Designing a nanobody against a streptococcal addiction module toxin

The target was an addiction module toxin from Streptococcus: MRLEEYEIALARVVFHDKSGSKIRPILVIRHSDNAVFALSVTSQYQSKSVSIRQKYFRILDWVEAGLKKPSWVDTITVLKFRANTLKDLRVIGELTQRDKIRFVKFYKEAFKEKDS

The starting binder was a 121-residue nanobody: EVQLVESGGGLVQAGGSLRLSCAASGRTDDILAVGWFRQAPGKERTFVARILLILGITYYADSVKGRFTISRDNAKNTVYLQMNSLKPEDTAIYYCAAEVGVALTGEYDYWGQGTQVTVSS

The site on the toxin combined helical residues (Val104, Tyr107, Lys108, Ala110, Phe111), strand residues (Ile29, Arg30, Phe37) and loop residues (Thr75 through Val78, Lys112, Glu113). Numbering runs sequentially along each chain and follows no antibody scheme. All structures and binding effects were computed with a model, not measured.

Each candidate added one or more swaps to the baseline, the best nanobody so far. The first baseline was the starting design, which could not be placed on the toxin with confidence.

The first candidate combined p.Asp30Thr in the binding loop CDR1 with p.Leu53Asp and p.Ile54Asn in CDR2, and was predicted to weaken binding. It removed a charge from CDR1 and made two greasy CDR2 side chains polar. Losing hydrophobic surface may have hurt, but neither design had a reliable pose to test that idea against.

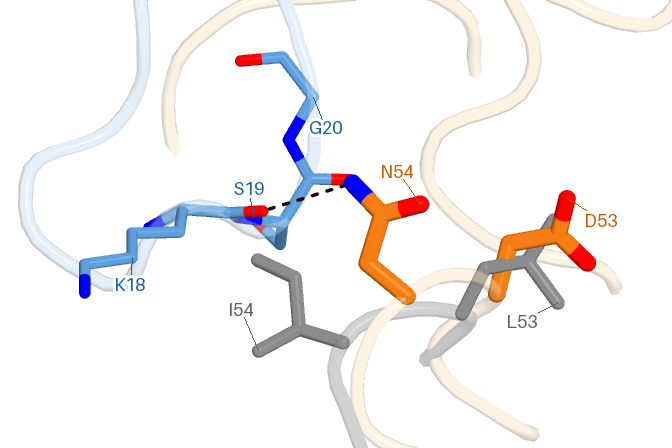
Swaps p.Ile54Asn and p.Leu53Asp, with the old binder laid onto the new pose, old side chains in gray, new ones in orange and target Lys18, Ser19 and Gly20 in blue. Each close-up shows one of several predicted models, with close polar atoms joined by dashes; the description keeps to bonds found in a majority of the models.

On its own, p.Leu52Ile in CDR2 was predicted to diminish binding. This swap moved the side chain's branch closer to the backbone. The pose stayed uncertain, so no contact could account for the result.

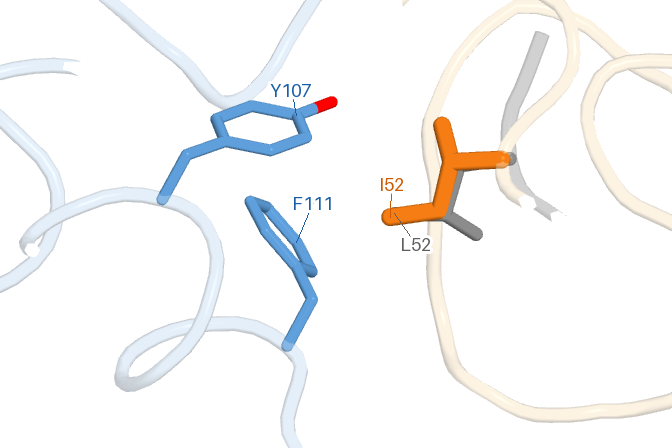
The p.Leu52Ile swap with target Tyr107 and Phe111.

Another CDR2 swap, p.Ile57Phe, was predicted to weaken binding. An aromatic ring replaced an aliphatic side chain, but the nanobody still had no dependable placement.

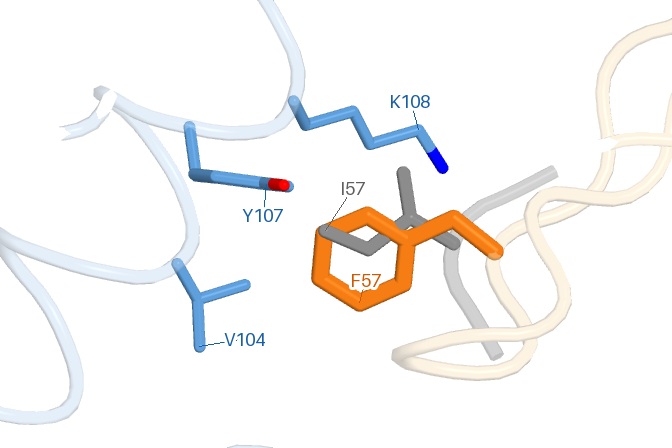
The p.Ile57Phe swap with target Val104, Tyr107 and Lys108.

Next, p.Leu52Ile was joined by p.Val102Pro, p.Ala103Arg and p.Leu104Met in CDR3. Together they were predicted to strengthen binding, and all four entered the baseline. A credible pose now appeared. The binder's Pro102 and Met104 formed backbone-to-backbone hydrogen bonds with target Val78 and Ile76, respectively, while Arg103 between them grazed target Ile76 and Thr77. The Met104 side chain lay against target Phe111, and binder Ile52 against target Tyr107.

Proline restricts the backbone and may have steadied CDR3 for this pairing, while flexible methionine fits readily against aromatic rings. Because the swaps arrived together, none could take the credit alone.

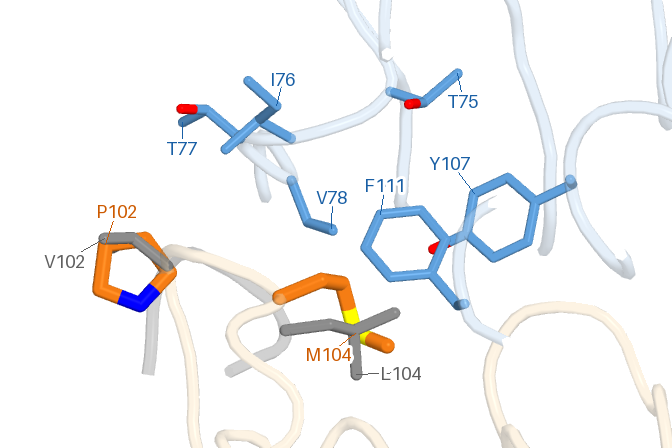
Swaps p.Leu104Met and p.Val102Pro with target Thr75 through Val78, Tyr107 and Phe111.

The single swap p.Ile57Trp was predicted to boost binding greatly, and it was carried forward. Isoleucine had touched target Tyr107 and Lys108. Tryptophan kept both and also reached Val104 and Phe111, suggesting that its broad indole ring suited this face of the toxin's helix.

Nearby, binder Ile52 moved from target Tyr107 to Phe111, binder Leu53 lost its backbone hydrogen bond to target Arg30, and binder Ile54 left target Ile29. Wider coverage of the helix apparently outweighed those losses.

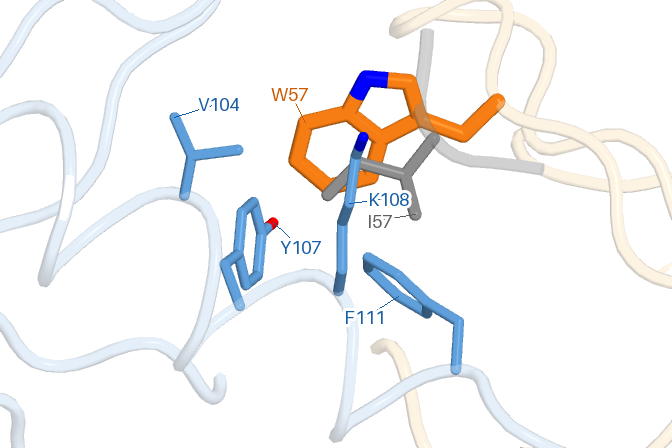
The p.Ile57Trp swap with target Val104, Tyr107, Lys108 and Phe111.

In CDR3, p.Gly106Thr was predicted to weaken binding sharply. Glycine had made no lasting contact, whereas threonine rested on target Phe111, so the contacts did not explain the drop. Perhaps the loop, with the sequence it then had, could not easily accommodate a branched residue.

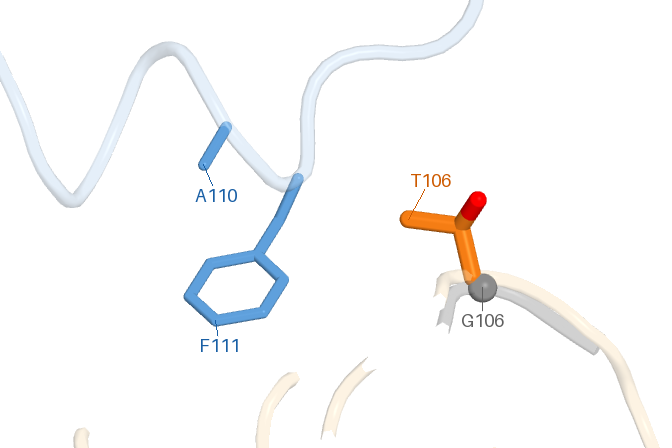
The p.Gly106Thr swap with target Ala110 and Phe111.

A candidate carrying p.Ile52Leu, p.Ile54Leu, p.Trp57Ile and p.Pro102Glu was predicted to diminish binding. Without tryptophan, binder position 57 lost target Val104 and Phe111. Binder Ile54 had lain against target Phe37 and Val78 and made a backbone hydrogen bond to Arg30. Leucine gave up that bond while adding target Ile29, Leu39 and Tyr107. Binder Glu102 preserved the backbone pairing with target Val78.

There were other gains: binder Leu52 added target Tyr107, binder Leu55 reached target Phe103, and binder Arg103 settled against target Ile76 and hydrogen-bonded to Thr77. These evidently did not compensate, though the cost could not be assigned to one swap.

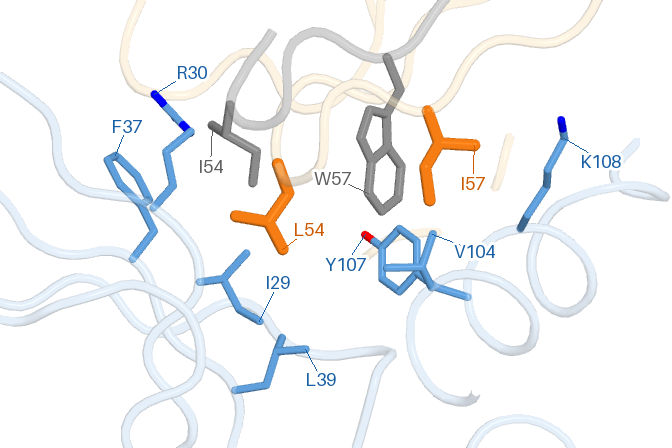
Swaps p.Ile54Leu and p.Trp57Ile with target Ile29, Arg30, Phe37, Leu39, Val104, Tyr107 and Lys108.

Combining p.Asp30Glu, p.Gly101Ser and p.Gly106Thr was predicted to weaken binding severely. None of the three original residues had touched the toxin consistently, yet the pose became unreliable. An indirect effect on loop shape was one possible reason.

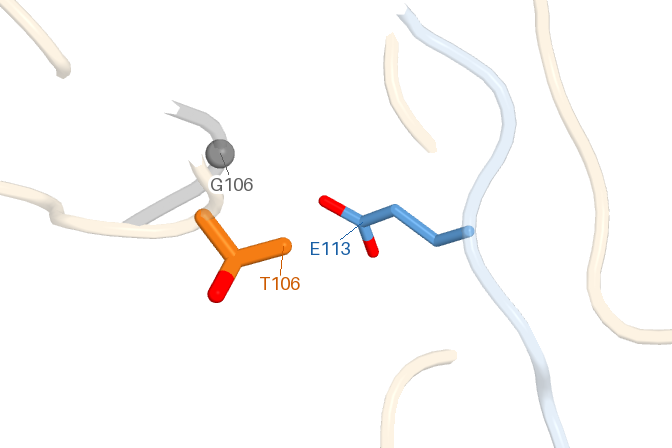
The p.Gly106Thr swap with target Glu113.

The trio p.Leu55Val, p.Pro102Ser and p.Arg103Lys was predicted to diminish binding greatly. In the baseline, binder Leu55 had nestled against target Ile29, Tyr107 and Phe111, while binder Pro102 and Arg103 lay along the toxin's loop. Afterward, no placement could be trusted. The shorter reach of valine or the greater flexibility of serine could have contributed.

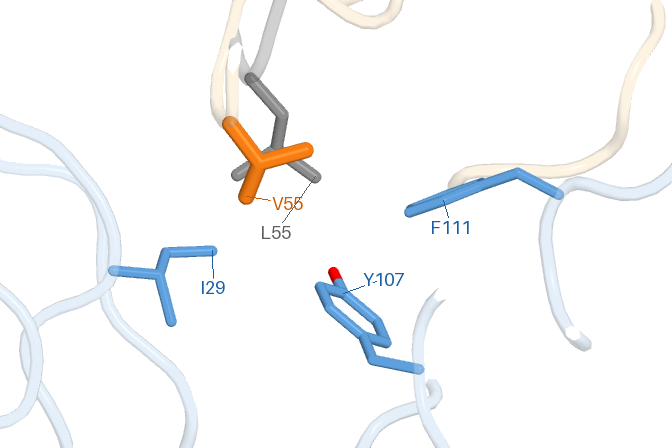
The p.Leu55Val swap with target Ile29, Tyr107 and Phe111.

Then came p.Arg50Lys, p.Ile54Thr and p.Tyr59Phe, a CDR2 set predicted to weaken binding substantially. Binder Arg50 had formed a salt bridge with target Glu113 and a hydrogen bond to the backbone of target Phe111. Binder Tyr59 had bonded to the backbone of target Lys108 and leaned on Phe111 and Lys112.

Lysine kept the charge but lacked arginine's spread of hydrogen bond donors, phenylalanine lacked the hydroxyl, and threonine offered less hydrophobic surface to target Phe37 and Val78. Any of these might explain why the candidate had no convincing pose.

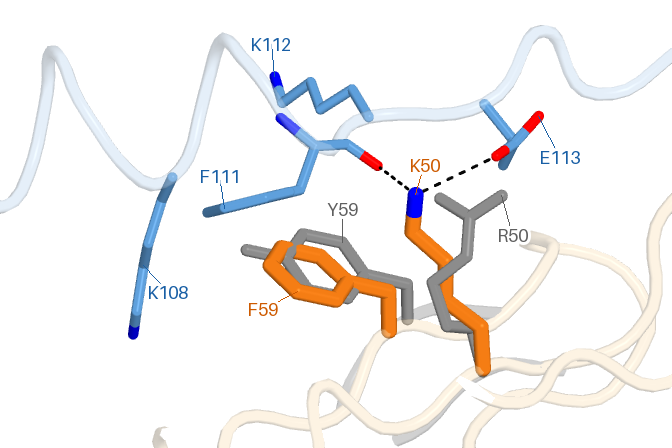
Swaps p.Tyr59Phe and p.Arg50Lys with target Lys108, Phe111, Lys112 and Glu113.

Tried alone, p.Asp30Glu was predicted to leave binding about the same, and it was not kept. Neither the shorter acid nor the longer one held a steady contact with the toxin.

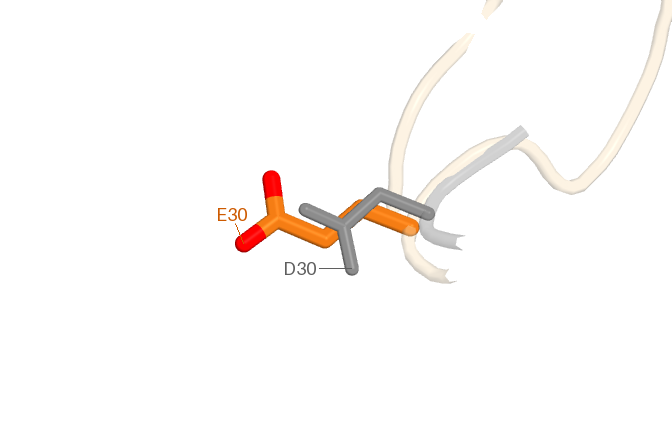
The p.Asp30Glu swap, with no target residue near enough to draw.

Together, p.Ile54Val, p.Leu55Gly, p.Trp57Gln and p.Arg103Lys were predicted to diminish binding steeply, and the pose became uncertain. The three original CDR2 side chains had covered a patch running from target Ile29, Phe37 and Val78 to the helix, whereas binder Arg103 had made only glancing contact. Stripping so much hydrophobic bulk from CDR2 was the likelier cause.

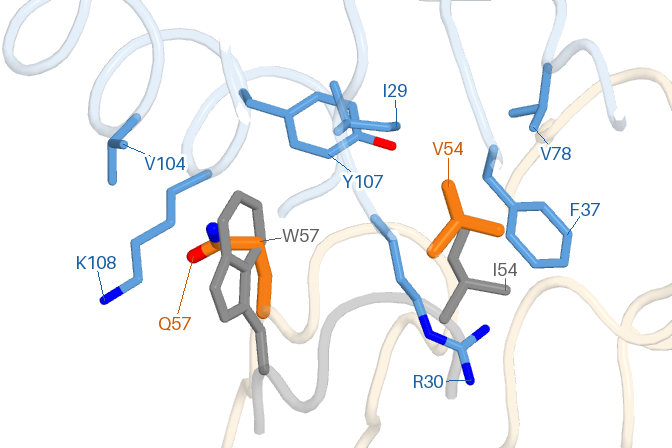
Swaps p.Ile54Val and p.Trp57Gln with target Ile29, Arg30, Phe37, Val78, Val104, Tyr107 and Lys108.

The candidate with p.Ile52Leu, p.Trp57Phe and p.Met104Leu was predicted to weaken binding markedly. Binder Leu52 touched target Tyr107 instead of Phe111. Binder Phe57 held target Val104, Tyr107 and Lys108 but also lost Phe111, while binder Leu104 retained methionine's contacts.

A new salt bridge between binder Asp30 and target Lys80 did not rescue the design, nor did binder Ile54 meeting target Ile29. All three replacements were hydrophobic, which suggested that shape and reach around target Phe111 mattered too.

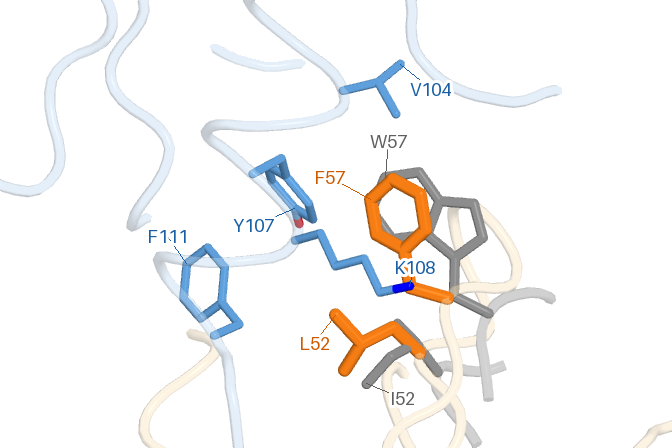
Swaps p.Trp57Phe and p.Ile52Leu with target Val104, Tyr107, Lys108 and Phe111.

By itself, p.Tyr59Arg was predicted to diminish binding greatly. Tyrosine had supplied both a hydrogen bond to the backbone of target Lys108 and a ring against Phe111 and Lys112. With arginine, the nanobody could no longer be placed reliably. A flexible, positive side chain was probably a poor match for a spot flanked by two target lysines.

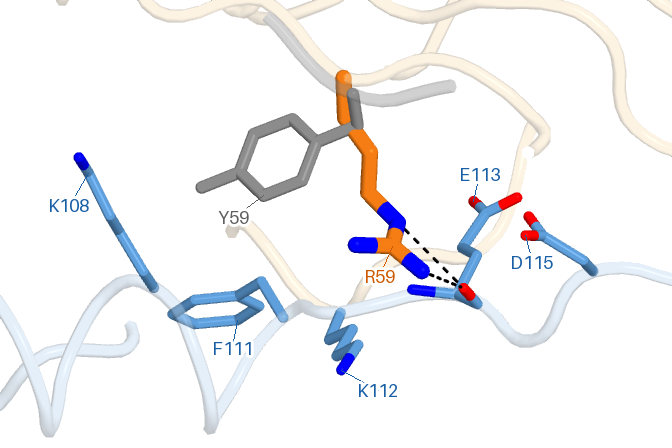
The p.Tyr59Arg swap with target Lys108, Phe111, Lys112, Glu113 and Asp115.

Over in CDR1, p.Asp29Phe was predicted to weaken binding. Aspartate had only brushed target Lys80. Phenylalanine lay against target Ala35, Lys80 and Arg82 and added a backbone hydrogen bond to Lys80. These extra contacts left the decline unexplained.

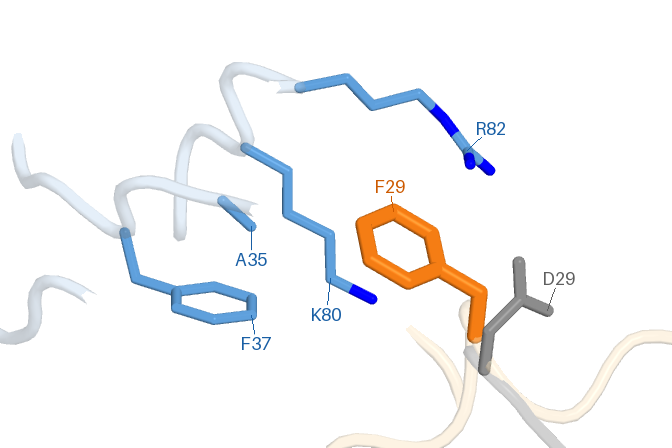
The p.Asp29Phe swap with target Ala35, Phe37, Lys80 and Arg82.

The next swap, p.Pro102Arg, was predicted to diminish binding. The backbone hydrogen bond with target Val78 survived, as it had with glutamate. Proline's advantage may therefore have come from how it constrained the loop.

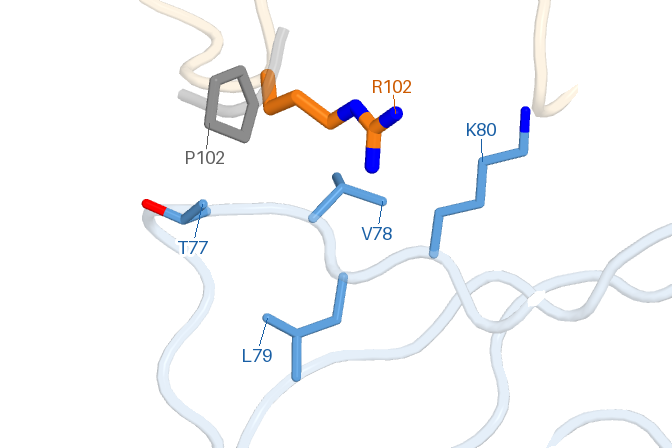
The p.Pro102Arg swap with target Thr77, Val78, Leu79 and Lys80.

With p.Asp29Asn, predicted binding was essentially unchanged, and the baseline stood. Asparagine skimmed target Lys80 just as aspartate had, implying that the negative charge contributed little there.

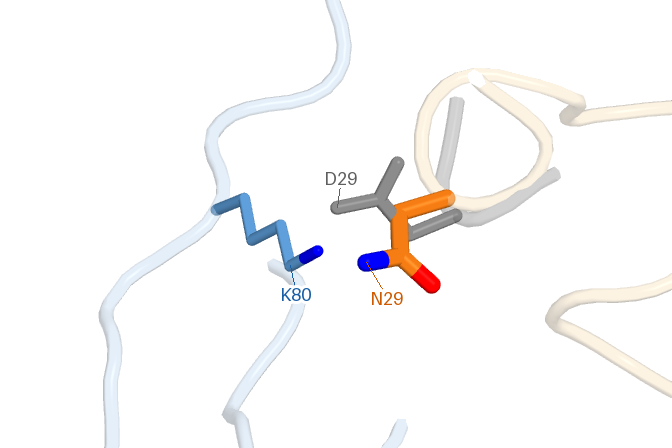
The p.Asp29Asn swap with target Lys80.

Three CDR3 swaps, p.Glu99Asn, p.Gly101Ser and p.Gly106Thr, were together predicted to strengthen binding, and they joined the baseline. Binder positions 99 and 101 had no persistent contact before or after, while Thr106 gained one with target Phe111.

The same threonine had fared badly alone and alongside p.Asp30Glu and p.Gly101Ser. That contrast hinted that replacing binder Glu99 helped the loop accept it, although p.Glu99Asn was never tried separately and the contacts revealed no mechanism.

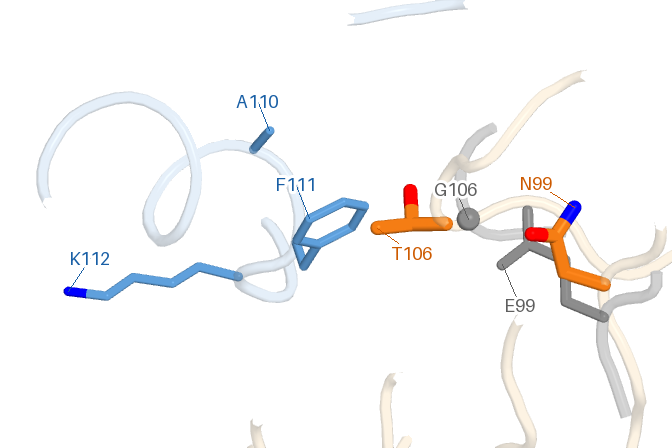
Swaps p.Gly106Thr and p.Glu99Asn with target Ala110, Phe111 and Lys112.

Applied to that baseline, p.Trp57Phe, p.Pro102Ile and p.Met104Leu were predicted to weaken binding sharply. The nanobody shifted, although both CDR3 backbone bonds persisted. Binder Phe57 gained target Val104 but lost Phe111, and binder Leu104 lacked methionine's contact with target Val78.

Elsewhere, binder Thr106 came away from target Phe111, and binder Ile54 lost its bond to target Arg30 while picking up Ile29. Binder Asp30 formed a salt bridge with target Lys80, and binder Leu32 met target Val78. Once again, thinner coverage of target Phe111 accompanied a large predicted loss despite new contacts.

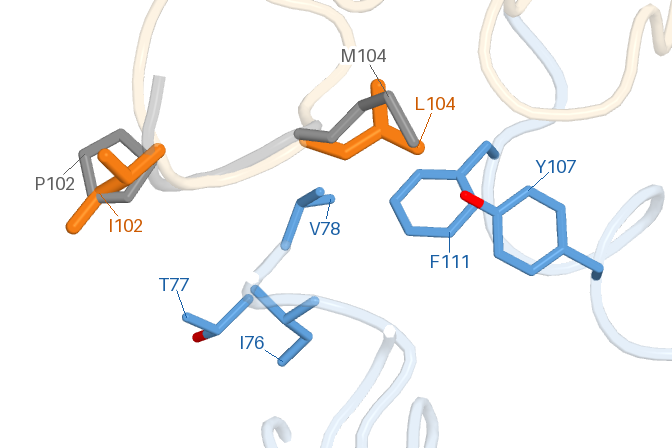
Swaps p.Met104Leu and p.Pro102Ile with target Ile76, Thr77, Val78, Tyr107 and Phe111.

The best design overall carried p.Leu52Ile, p.Ile57Trp, p.Glu99Asn, p.Gly101Ser, p.Val102Pro, p.Ala103Arg, p.Leu104Met and p.Gly106Thr. This set was predicted to boost binding greatly over the start, with moderate confidence in the modelled interface.

Its sequence was: EVQLVESGGGLVQAGGSLRLSCAASGRTDDILAVGWFRQAPGKERTFVARIILILGWTYYADSVKGRFTISRDNAKNTVYLQMNSLKPEDTAIYYCAANVSPRMTTEYDYWGQGTQVTVSS

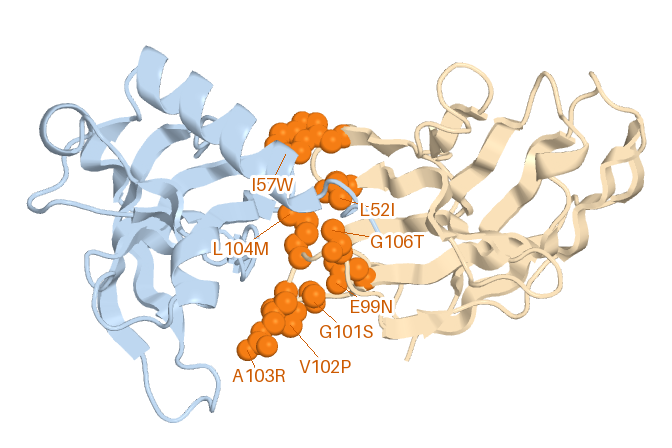
The whole final complex, with the target in pale blue, the binder in pale orange and side chains that differ from the start as orange spheres.

Against this toxin, the predictions favored a binder that closely surrounded target Phe111 and Tyr107. Tryptophan at binder position 57 was the clearest single gain, and Ile52, Met104 and Thr106 joined it around Phe111. Hydrophobic Ile54 and Leu55 extended the binder's coverage to target Phe37 and Ile29. Polar anchors came from binder Tyr59, bonded to the backbone of target Lys108, and binder Arg50, paired with target Glu113, which the framework's Phe47 also touched. In CDR3, the predictions favored proline at 102 and, on evidence from combined swaps only, methionine at 104, their backbones paired with target Val78 and Ile76.

The predictions argued against smaller or polar side chains across binder positions 54, 55 and 57, against arginine at 59 or 102, and against Thr106 without its companions Asn99 and Ser101. Conservative swaps at binder positions 29 and 30 made little difference, and no candidate that gained CDR1 contacts with target Lys80 came out ahead.